# Mutating a nanobody against YbaQ

The target is the putative HTH-type transcriptional regulator YbaQ from bacteria.

Target sequence: MSETDTRVSHPGLILKASFMDPLGISINRLARLIHVPPNRISAIVNGKRAITADTALRLERFFGIAAKNWMHLQADYDLDVERRESWLKIAASITPGNKKA

Starting nanobody, numbered sequentially along the chain: QVQLVESGGGSVQAGGSLRLSCAASGQTSRLLMMGWFRQAPGKEREGVAALLPLSGYTYYADSVKGRFTVSLDNAKNTVYLQMNSLKPEDTALYYCAASYRYNSNALNPNVYSYWGQGTQVTVSA

A model of the two together, with the target as the first chain:
């Protein structure tokens, strides 16, 4: 098993592979169609930028997939990254509020 | 929690067809990936076909492209694998799998959290 094989993938990969590529829609064309800068789309599909609520609503209008699905995908990714990078430190520094001494 | 139950396995001569079904029950909303995997005796479990319910996008192993088709019936929460032009090397125990998490390696069994018990497919020469 590779360590990277079980990670949550950035939702930009879904946008690229499942929506843009099958329809033949380029980064530049999608950016024009949803009225955002092309570098926003480029950064999202390369996993360097989050899908924000503003972008999610534009993607909902254009592709028809509810914006909350984009937001859930992004939240899952963000939590997966942060848990892998910070969980041990976070858990060590915070006492659970539902414990009694 | 989702439960997965495969059916439709059996014995068939080379060149024949079978359709496998995977009925999903329990918490089926928000499943992000569903897939078919197979394991022949003495070999590792390998990805056969998968789909993303949100987009309908599908993945196929090179060895089955053009012969197998994966599909989803949302009303029945059932994933199908239509297997045509079957070969003896398709003989295996076929498993249905699902995940609530997205991973771009959809044919990698390690990214799936929920598994059925399997259905046997045997293709005789």
């Amino acid at each position: 098993m590779s360590e990277t094989d079980t990670r949550v993938s950035h939702p930009g990969l879904i946008l690229k592979a499942s929506f843009m590529d099958p329809l033949g829609i380029s980064i530049n064309r999608l950016a024009r169609l949803i009225h955002v800068p092309p570098n926003r789309i480029s950064a999202i599909v390369n996993g360097k930028r989050a899908i924000t609520a503003d972008t999610a609503l534009r993607l909902e209008r254009f592709f028809g997939i509810a914006a909350k699905n984009w937001m859930h995908l992004q939240a899952d990714y963000d939590l997966d990254v942060e848990r892998r990078e910070s969980w041990l430190k976070i858990a060590a520094s915070i006492t659970p509020g539902n414990k009694k001494a | 929690q989702v439960q997965l139950v495969e059916s439709g396995g059996g014995s068939v001569q080379a060149g024949g067809s079978l359709r496998l079904s995977c009925a999903a029950s329990g918490q089926t909303s928000r499943l992000l990936m569903m897939g078919w995997f197979r394991q022949a005796p003495g070999k590792e479990r390998e990805g056969v076909a998968a789909l993303l319910p949100l987009s309908g996008y599908t993945y196929y192993a090179d060895s089955v492209k053009g012969r197998f088709t994966v599909s989803l019936d949302n009303a029945k929460n059932t994933v199908y694998l239509q297997m045509n032009s079957l070969k003896p090397e398709d003989t295996a125990l076929y498993y249905c799998a699902a995940s609530y998490r997205y991973n771009s390696n959809a044919l990698n069994p390690n990214v799936y959290s929920y598994w059925g018990q399997g259905t046997q497919v045997t293709v005789s020469a």

All structures and outcomes here are computed predictions, not experimental measurements.

Round 1. Ser104→Asn changes a CDR3 residue that hydrogen-bonds to target Ser9 through both backbone and side chain. The mutation is predicted to impair binding, so the starting design remains the parent. No reliable pose emerges; in this setting, the longer amide may be unable to reproduce serine's bonding geometry.

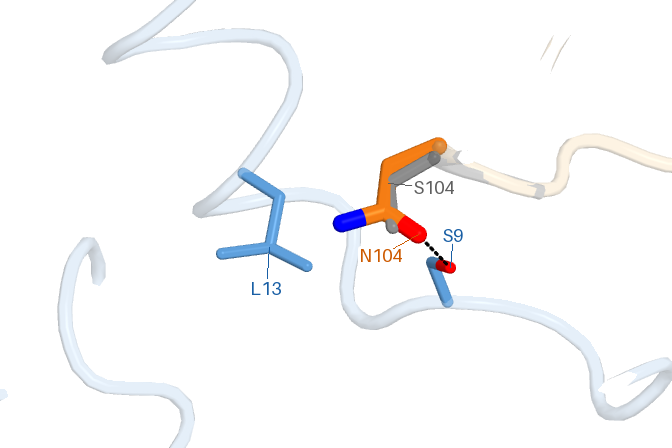
Ser104→Asn near target Ser9 and Leu13, with the old side chain gray, the new one orange and target residues blue. Dashes in these pictures mark polar contacts in a single prediction; the description keeps to bonds found in a majority of the models.

Round 2. Next door, Asn103→Asp replaces an amide that hydrogen-bonds to the backbone of target Asp5 and Arg7. The modelled interaction gets weaker, and the mutation is dropped. The variant cannot be placed with confidence, but aspartate's side chain donates no hydrogen bonds and could be repelled by Asp5.

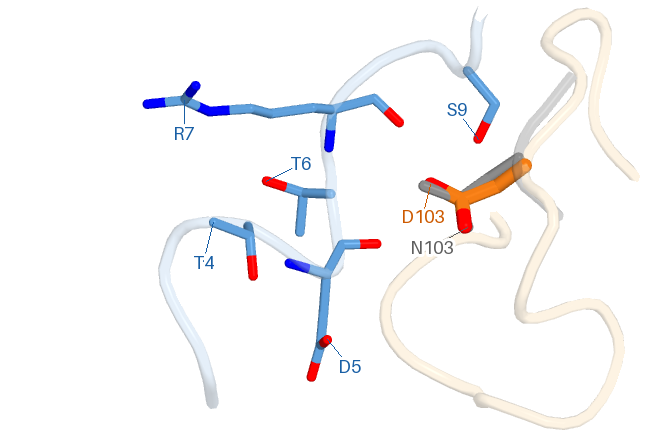
Asn103→Asp laid onto the parent's pose, beside target Asp5 and Arg7.

Round 3. Asn103→Thr puts a hydroxyl in place of the same backbone-binding amide. This is predicted to destabilize the complex, and the parent stays. The pose is uncertain; short, branched threonine may neither reach asparagine's partners nor offer enough packing to compensate.

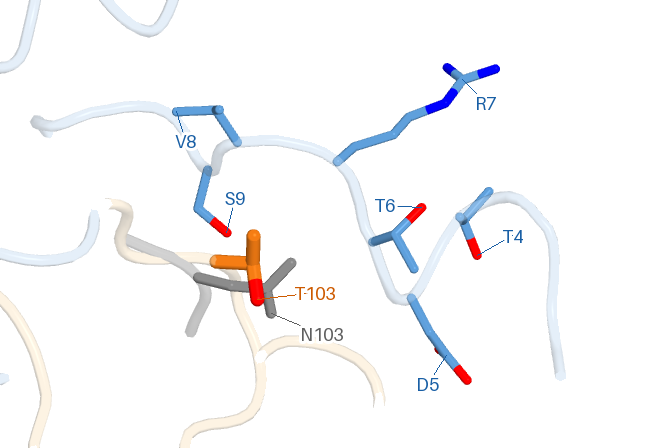
Asn103→Thr laid onto the parent's pose, beside target Asp5, Arg7 and Val8.

Round 4. Ser55→Phe/Tyr102→Ile/Asn103→Phe spans CDR2 and CDR3. Ser55 rests against target Phe19, Tyr102 pairs backbones with Ser9 while contacting Ser9, Leu13 and Ile14, and Asn103 bonds to the Asp5 and Arg7 backbone. The combination is predicted to boost binding and becomes the parent. In a shifted pose, Phe55 meets target Ile14, Phe19 and Leu73, Ile102 keeps the backbone pairing and touches Leu73, and Phe103 lies against Arg7 and Val8. Binder Ser104 now pairs backbones with target Arg7, while binder Arg30 in CDR1 loses its bond to target His72. Better burial of hydrophobic surface probably helps, though no single mutation can take the credit.

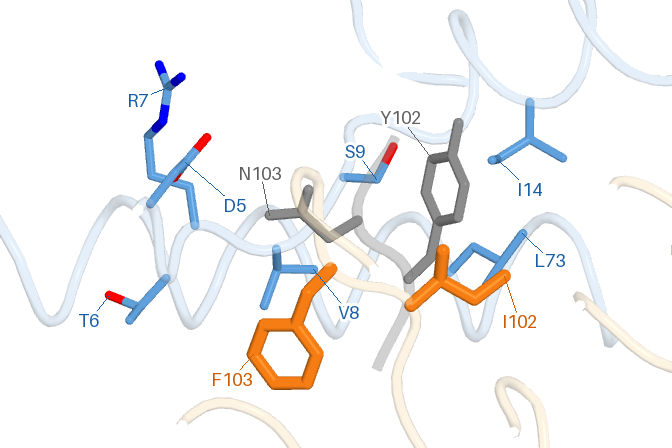
Tyr102→Ile/Asn103→Phe with target Arg7, Val8, Ser9, Ile14 and Leu73.

Round 5. Phe55→His alters the ring seated against target Ile14, Phe19 and Leu73. The modelled interaction becomes much weaker, so Phe55 is kept. No dependable pose is found. Histidine is smaller and more polar, and these greasy neighbours probably offer its nitrogens no hydrogen-bond partners.

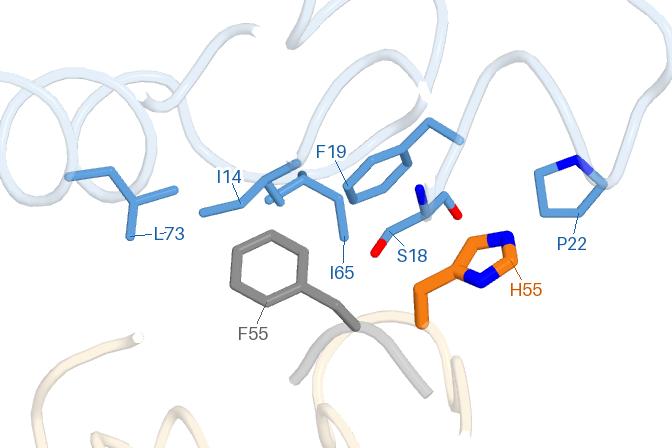
Phe55→His among target Ile14, Phe19 and Leu73.

Round 6. In Tyr57→Arg/Ser104→Gly/Asn108→Phe, the outgoing CDR2 tyrosine touches target Ala17, the serine bonds to the Arg7 backbone, and the CDR3 asparagine bonds to the Asp5 backbone. Together they are predicted to diminish binding greatly, and none is retained. Without a trustworthy pose the blame cannot be divided, but losing polar side chains and loosening CDR3 with glycine could both contribute.

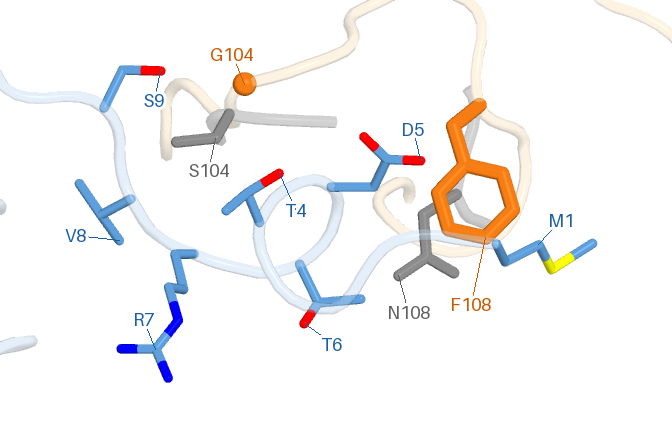
Ser104→Gly/Asn108→Phe beside target Asp5, Arg7 and Ser9.

Round 7. Phe103→Trp enlarges the ring lying on target Arg7 and Val8. The change is predicted to destabilize the complex severely and is discarded. The model settles on no clear arrangement, perhaps because the fused rings do not fit where the two backbones run close together.

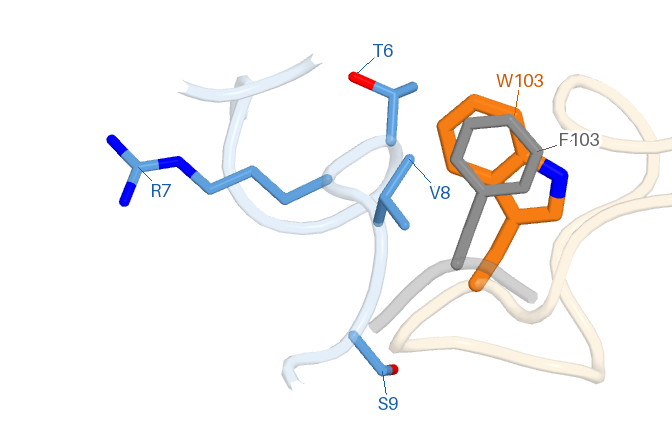
Phe103→Trp beside target Arg7 and Val8.

Round 8. Leu54→Tyr exchanges a CDR2 side chain in contact with target Asn69. The modelled interaction weakens sharply, and leucine stays. The resulting pose is unreliable; a long, rigid ring may crowd a spot that accommodates a compact aliphatic group.

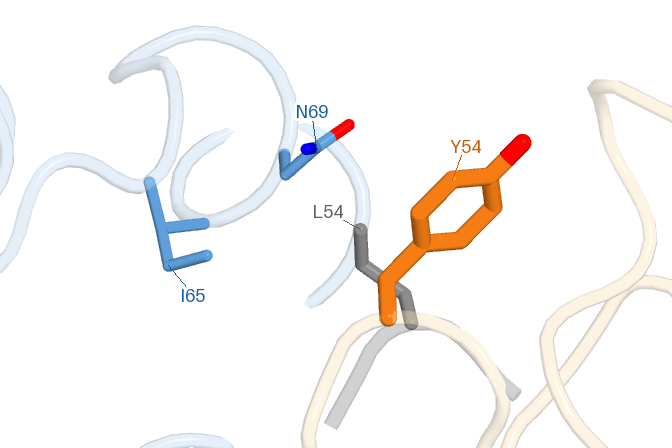
Leu54→Tyr near target Ile65 and Asn69.

Round 9. Leu52→Lys changes a CDR2 residue that only grazes target Ile14. It is predicted to impair binding badly, leaving the parent in place. No convincing pose results, and so light a contact hardly explains the loss. Lysine may bring an unpaired charge to a hydrophobic surface, or disturb its own loop.

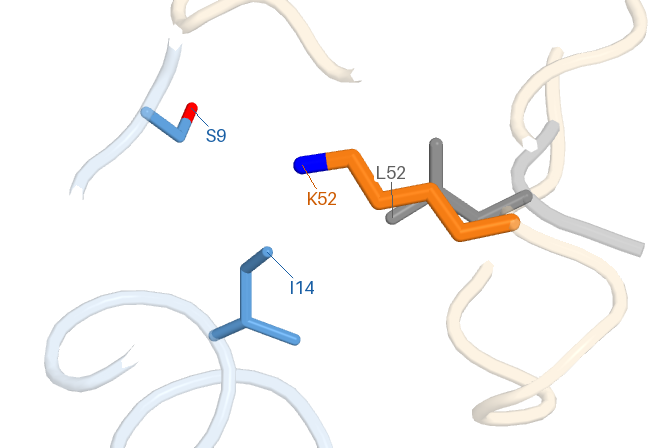
Leu52→Lys near target Ser9 and Ile14.

Round 10. Tyr57→Gly removes the side chain resting on target Ala17. This is predicted to stabilize the complex, and the variant becomes the parent. Gly57 merely brushes target Ser18, but its CDR2 neighbours gain: Leu52 now packs against target Ile14, and Leu54 and Phe55 reach target Ile65. Removing the bulky ring apparently lets the loop settle closer, so a residue can help without making much contact itself.

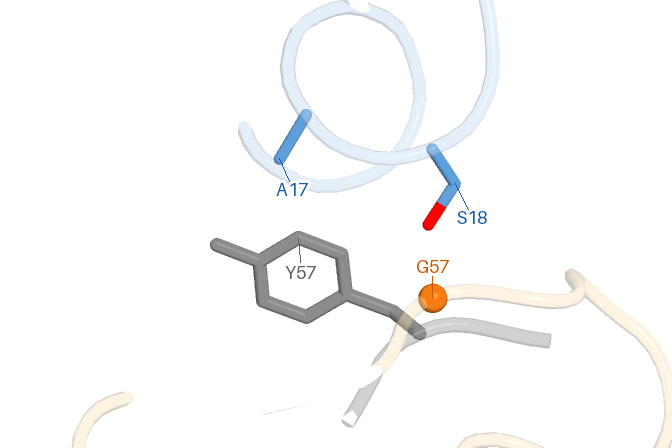
Tyr57→Gly beside target Ala17 and Ser18.

Round 11. Leu54→Ile reshapes a side chain now touching target Ile65 and Asn69. Predicted binding is essentially unchanged, and the parent keeps leucine. Ile54 retains Asn69 but not Ile65, and binder Asn108 loses contact with target Glu3. Similar size and hydrophobicity seem to suffice here.

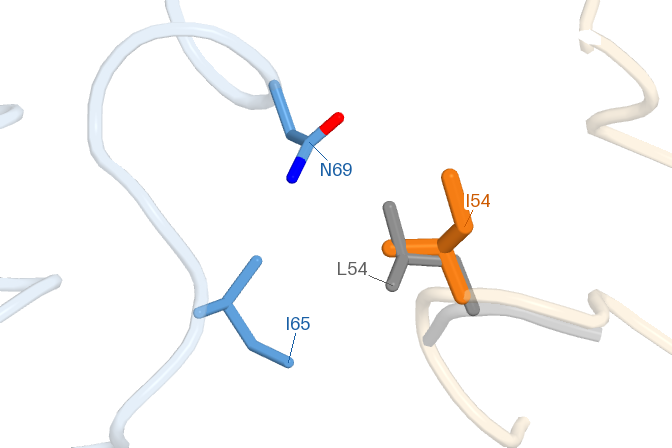
Leu54→Ile with target Ile65 and Asn69.

Round 12. Ser104→Asn returns, on a parent whose serine bonds to the target Arg7 backbone through both main chain and hydroxyl. The modelled interaction gets stronger, and Asn104 is carried forward. It preserves the backbone pairing with Arg7, hydrogen-bonds to target Asp5 and Ser9, and packs against Asp5; the backbones of binder residues 103 and 104 also bond to Ser9. The pose shift in round 4 probably placed the amide within reach of these partners, which would explain why the same mutation fares differently than in round 1.

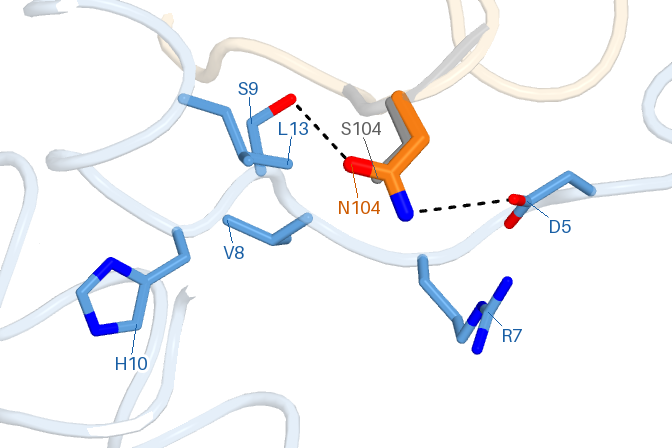
Ser104→Asn with target Asp5, Arg7 and Ser9.

Round 13. Phe103→Asn/Asn104→Glu/Val111→Glu replaces the ring on target Arg7 and Val8, the amide linking Asp5 and Ser9, and a CDR3 valine touching Thr6. The set is predicted to destabilize the complex greatly and is not kept. Its pose is unresolved. Lost packing and new negative charges near the target's acidic N-terminus are both plausible causes.

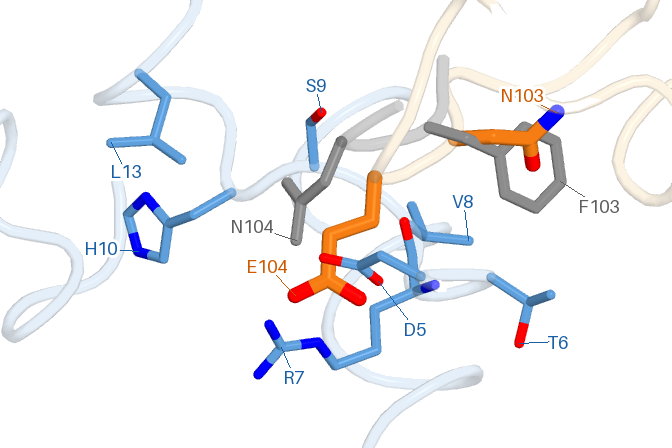
Phe103→Asn/Asn104→Glu laid onto the parent's pose, beside target Asp5, Arg7, Val8 and Ser9.

Round 14. Asn104→Pro changes the residue that bonds to target Asp5, Arg7 and Ser9. A steep drop in binding is predicted, so asparagine remains. No credible pose is obtained. Proline lacks both a side-chain amide and a backbone NH, and its ring restricts the chain, so it likely disrupts the pairing with the target.

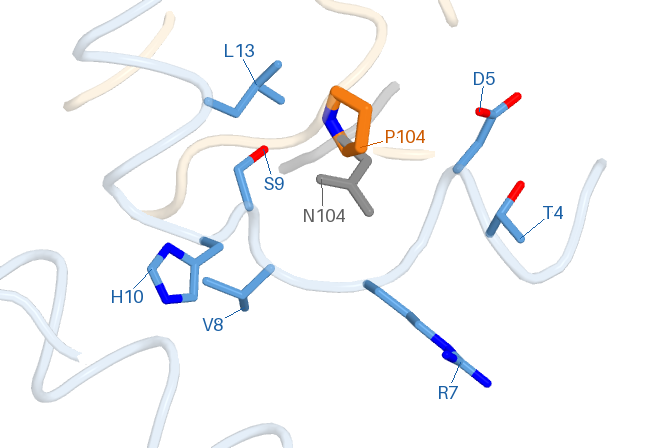
Asn104→Pro beside target Asp5, Arg7 and Ser9.

Round 15. Phe55→Ala/Phe103→Asp/Asn104→Ile involves both loops. Phe55 by now nestles among target Ile14, Phe19, Ile65, Asn69, Trp70 and Leu73, while Phe103 and Asn104 engage the stretch from Asp5 to Ser9. The modelled interaction gets far weaker, and the parent stands. The variant has no well-defined pose; stripping away both phenyl rings probably costs much of the hydrophobic contact, though the effects cannot be separated.

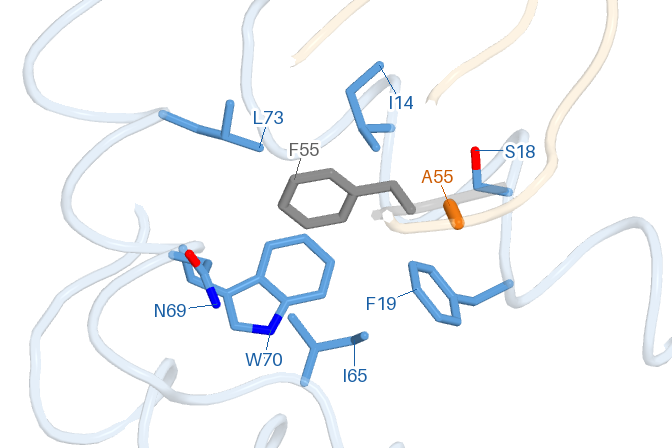
Phe55→Ala laid onto the parent's pose, among target Ile14, Phe19, Ile65, Trp70 and Leu73.

Round 16. Tyr100→Phe/Phe103→Tyr/Asn104→Ile alters a CDR3 tyrosine that skims target Asp76, the ring on Arg7 and Val8, and the amide bonded to Asp5 and Ser9. Predicted binding stays about level, and the parent is retained. Phe100 remains marginal, Tyr103 contacts Val8, and Ile104 keeps the Arg7 backbone pairing while packing against target Met1, Arg7 and Ser9. Binder Gly57 also gains a backbone bond to target Ser18. These gains may offset the lost hydrogen bonds, and they suggest that Ile104 was not the main problem in round 15.

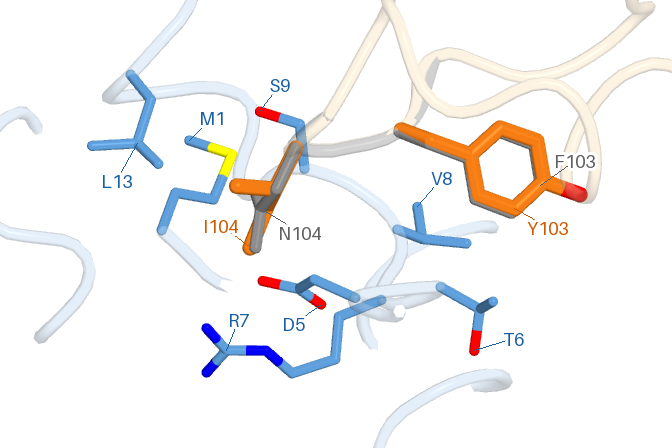
Phe103→Tyr/Asn104→Ile with target Met1, Arg7, Val8 and Ser9.

Round 17. In Gly57→Thr/Ile102→Leu/Asn105→Asp, the glycine lies just beside target Ser18, the isoleucine pairs with Ser9 and touches Ile14 and Leu73, and the CDR3 asparagine bonds to the Ser2 and Glu3 backbone. The trio is predicted to diminish binding substantially and is set aside. Leu102 preserves the old contacts and Thr57 hydrogen-bonds to Ser18, but Asp105 loses its backbone partners and hardly reaches target Asp5. Binder Leu52, Leu54 and Phe55 also lose target Ile14, Ile65 and Trp70, respectively. Threonine may push CDR2 back out, and aspartate may be repelled by the acidic N-terminus.

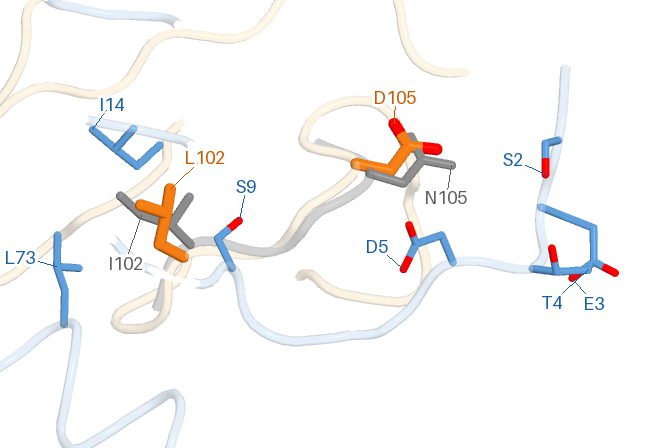
Ile102→Leu/Asn105→Asp with target Ser2, Glu3, Asp5, Ile14 and Leu73.

Round 18. Ile102→Tyr/Phe103→Asn/Asn104→Ser restores the original residues in a CDR3 segment that contacts target Asp5, Arg7 to Ser9, Ile14 and Leu73. The reversion is predicted to impair binding heavily and is rejected. The pose shifts: Tyr102 keeps isoleucine's partners, but Asn103 no longer packs on Arg7 and Val8, and Ser104 lacks the Arg7 backbone pairing. Binder Asn105 loses its bond to target Ser2, and binder Arg101 regains a salt bridge to target Asp80 that evidently does not compensate. The parent's CDR2 changes thus seem insufficient without this segment.

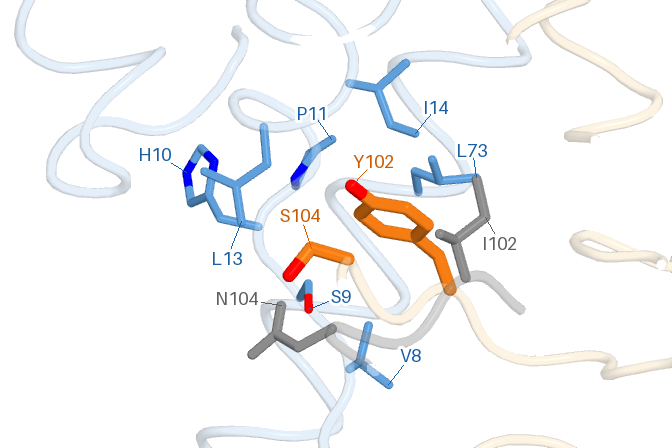
Ile102→Tyr/Asn104→Ser with target Ser9, Leu13, Ile14 and Leu73.

The best design is the parent from round 12, carrying Ser55→Phe/Tyr57→Gly/Tyr102→Ile/Asn103→Phe/Ser104→Asn. Its interface is modelled with confidence, and it is predicted to bind far more strongly than the starting nanobody.

Final sequence: QVQLVESGGGSVQAGGSLRLSCAASGQTSRLLMMGWFRQAPGKEREGVAALLPLFGGTYYADSVKGRFTVSLDNAKNTVYLQMNSLKPEDTALYYCAASYRIFNNALNPNVYSYWGQGTQVTVSA

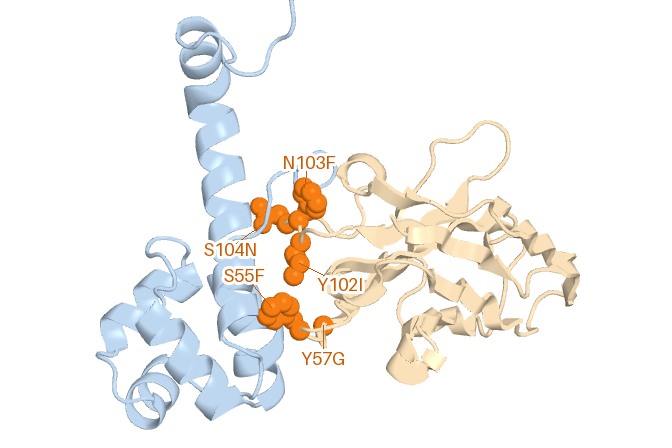
The final complex, with the target pale blue, the binder pale orange and side chains that differ from the start as orange spheres.

The predictions favor a binder that grips two parts of YbaQ. On the largely hydrophobic patch of target Ile14, Phe19, Ile65, Trp70 and Leu73, they favor phenylalanine at binder position 55, supported by leucine at 52, leucine or isoleucine at 54 and isoleucine at 102, with glycine at 57 apparently leaving room to approach. Along the target's N-terminal stretch, they favor backbone pairing from binder 102 and 104 to Ser9 and Arg7, a single aromatic ring at 103 against Val8, and neutral hydrogen-bonding asparagines at 104, 105 and 108. Asn104 helps only in the remodelled interface, and isoleucine is tolerated there in one combination.

The predictions disfavor histidine at 55, lysine at 52, larger rings such as tyrosine at 54 or tryptophan at 103, and proline at 104. Acidic residues facing the target's N-terminus also look unfavorable, although most were tested alongside other mutations.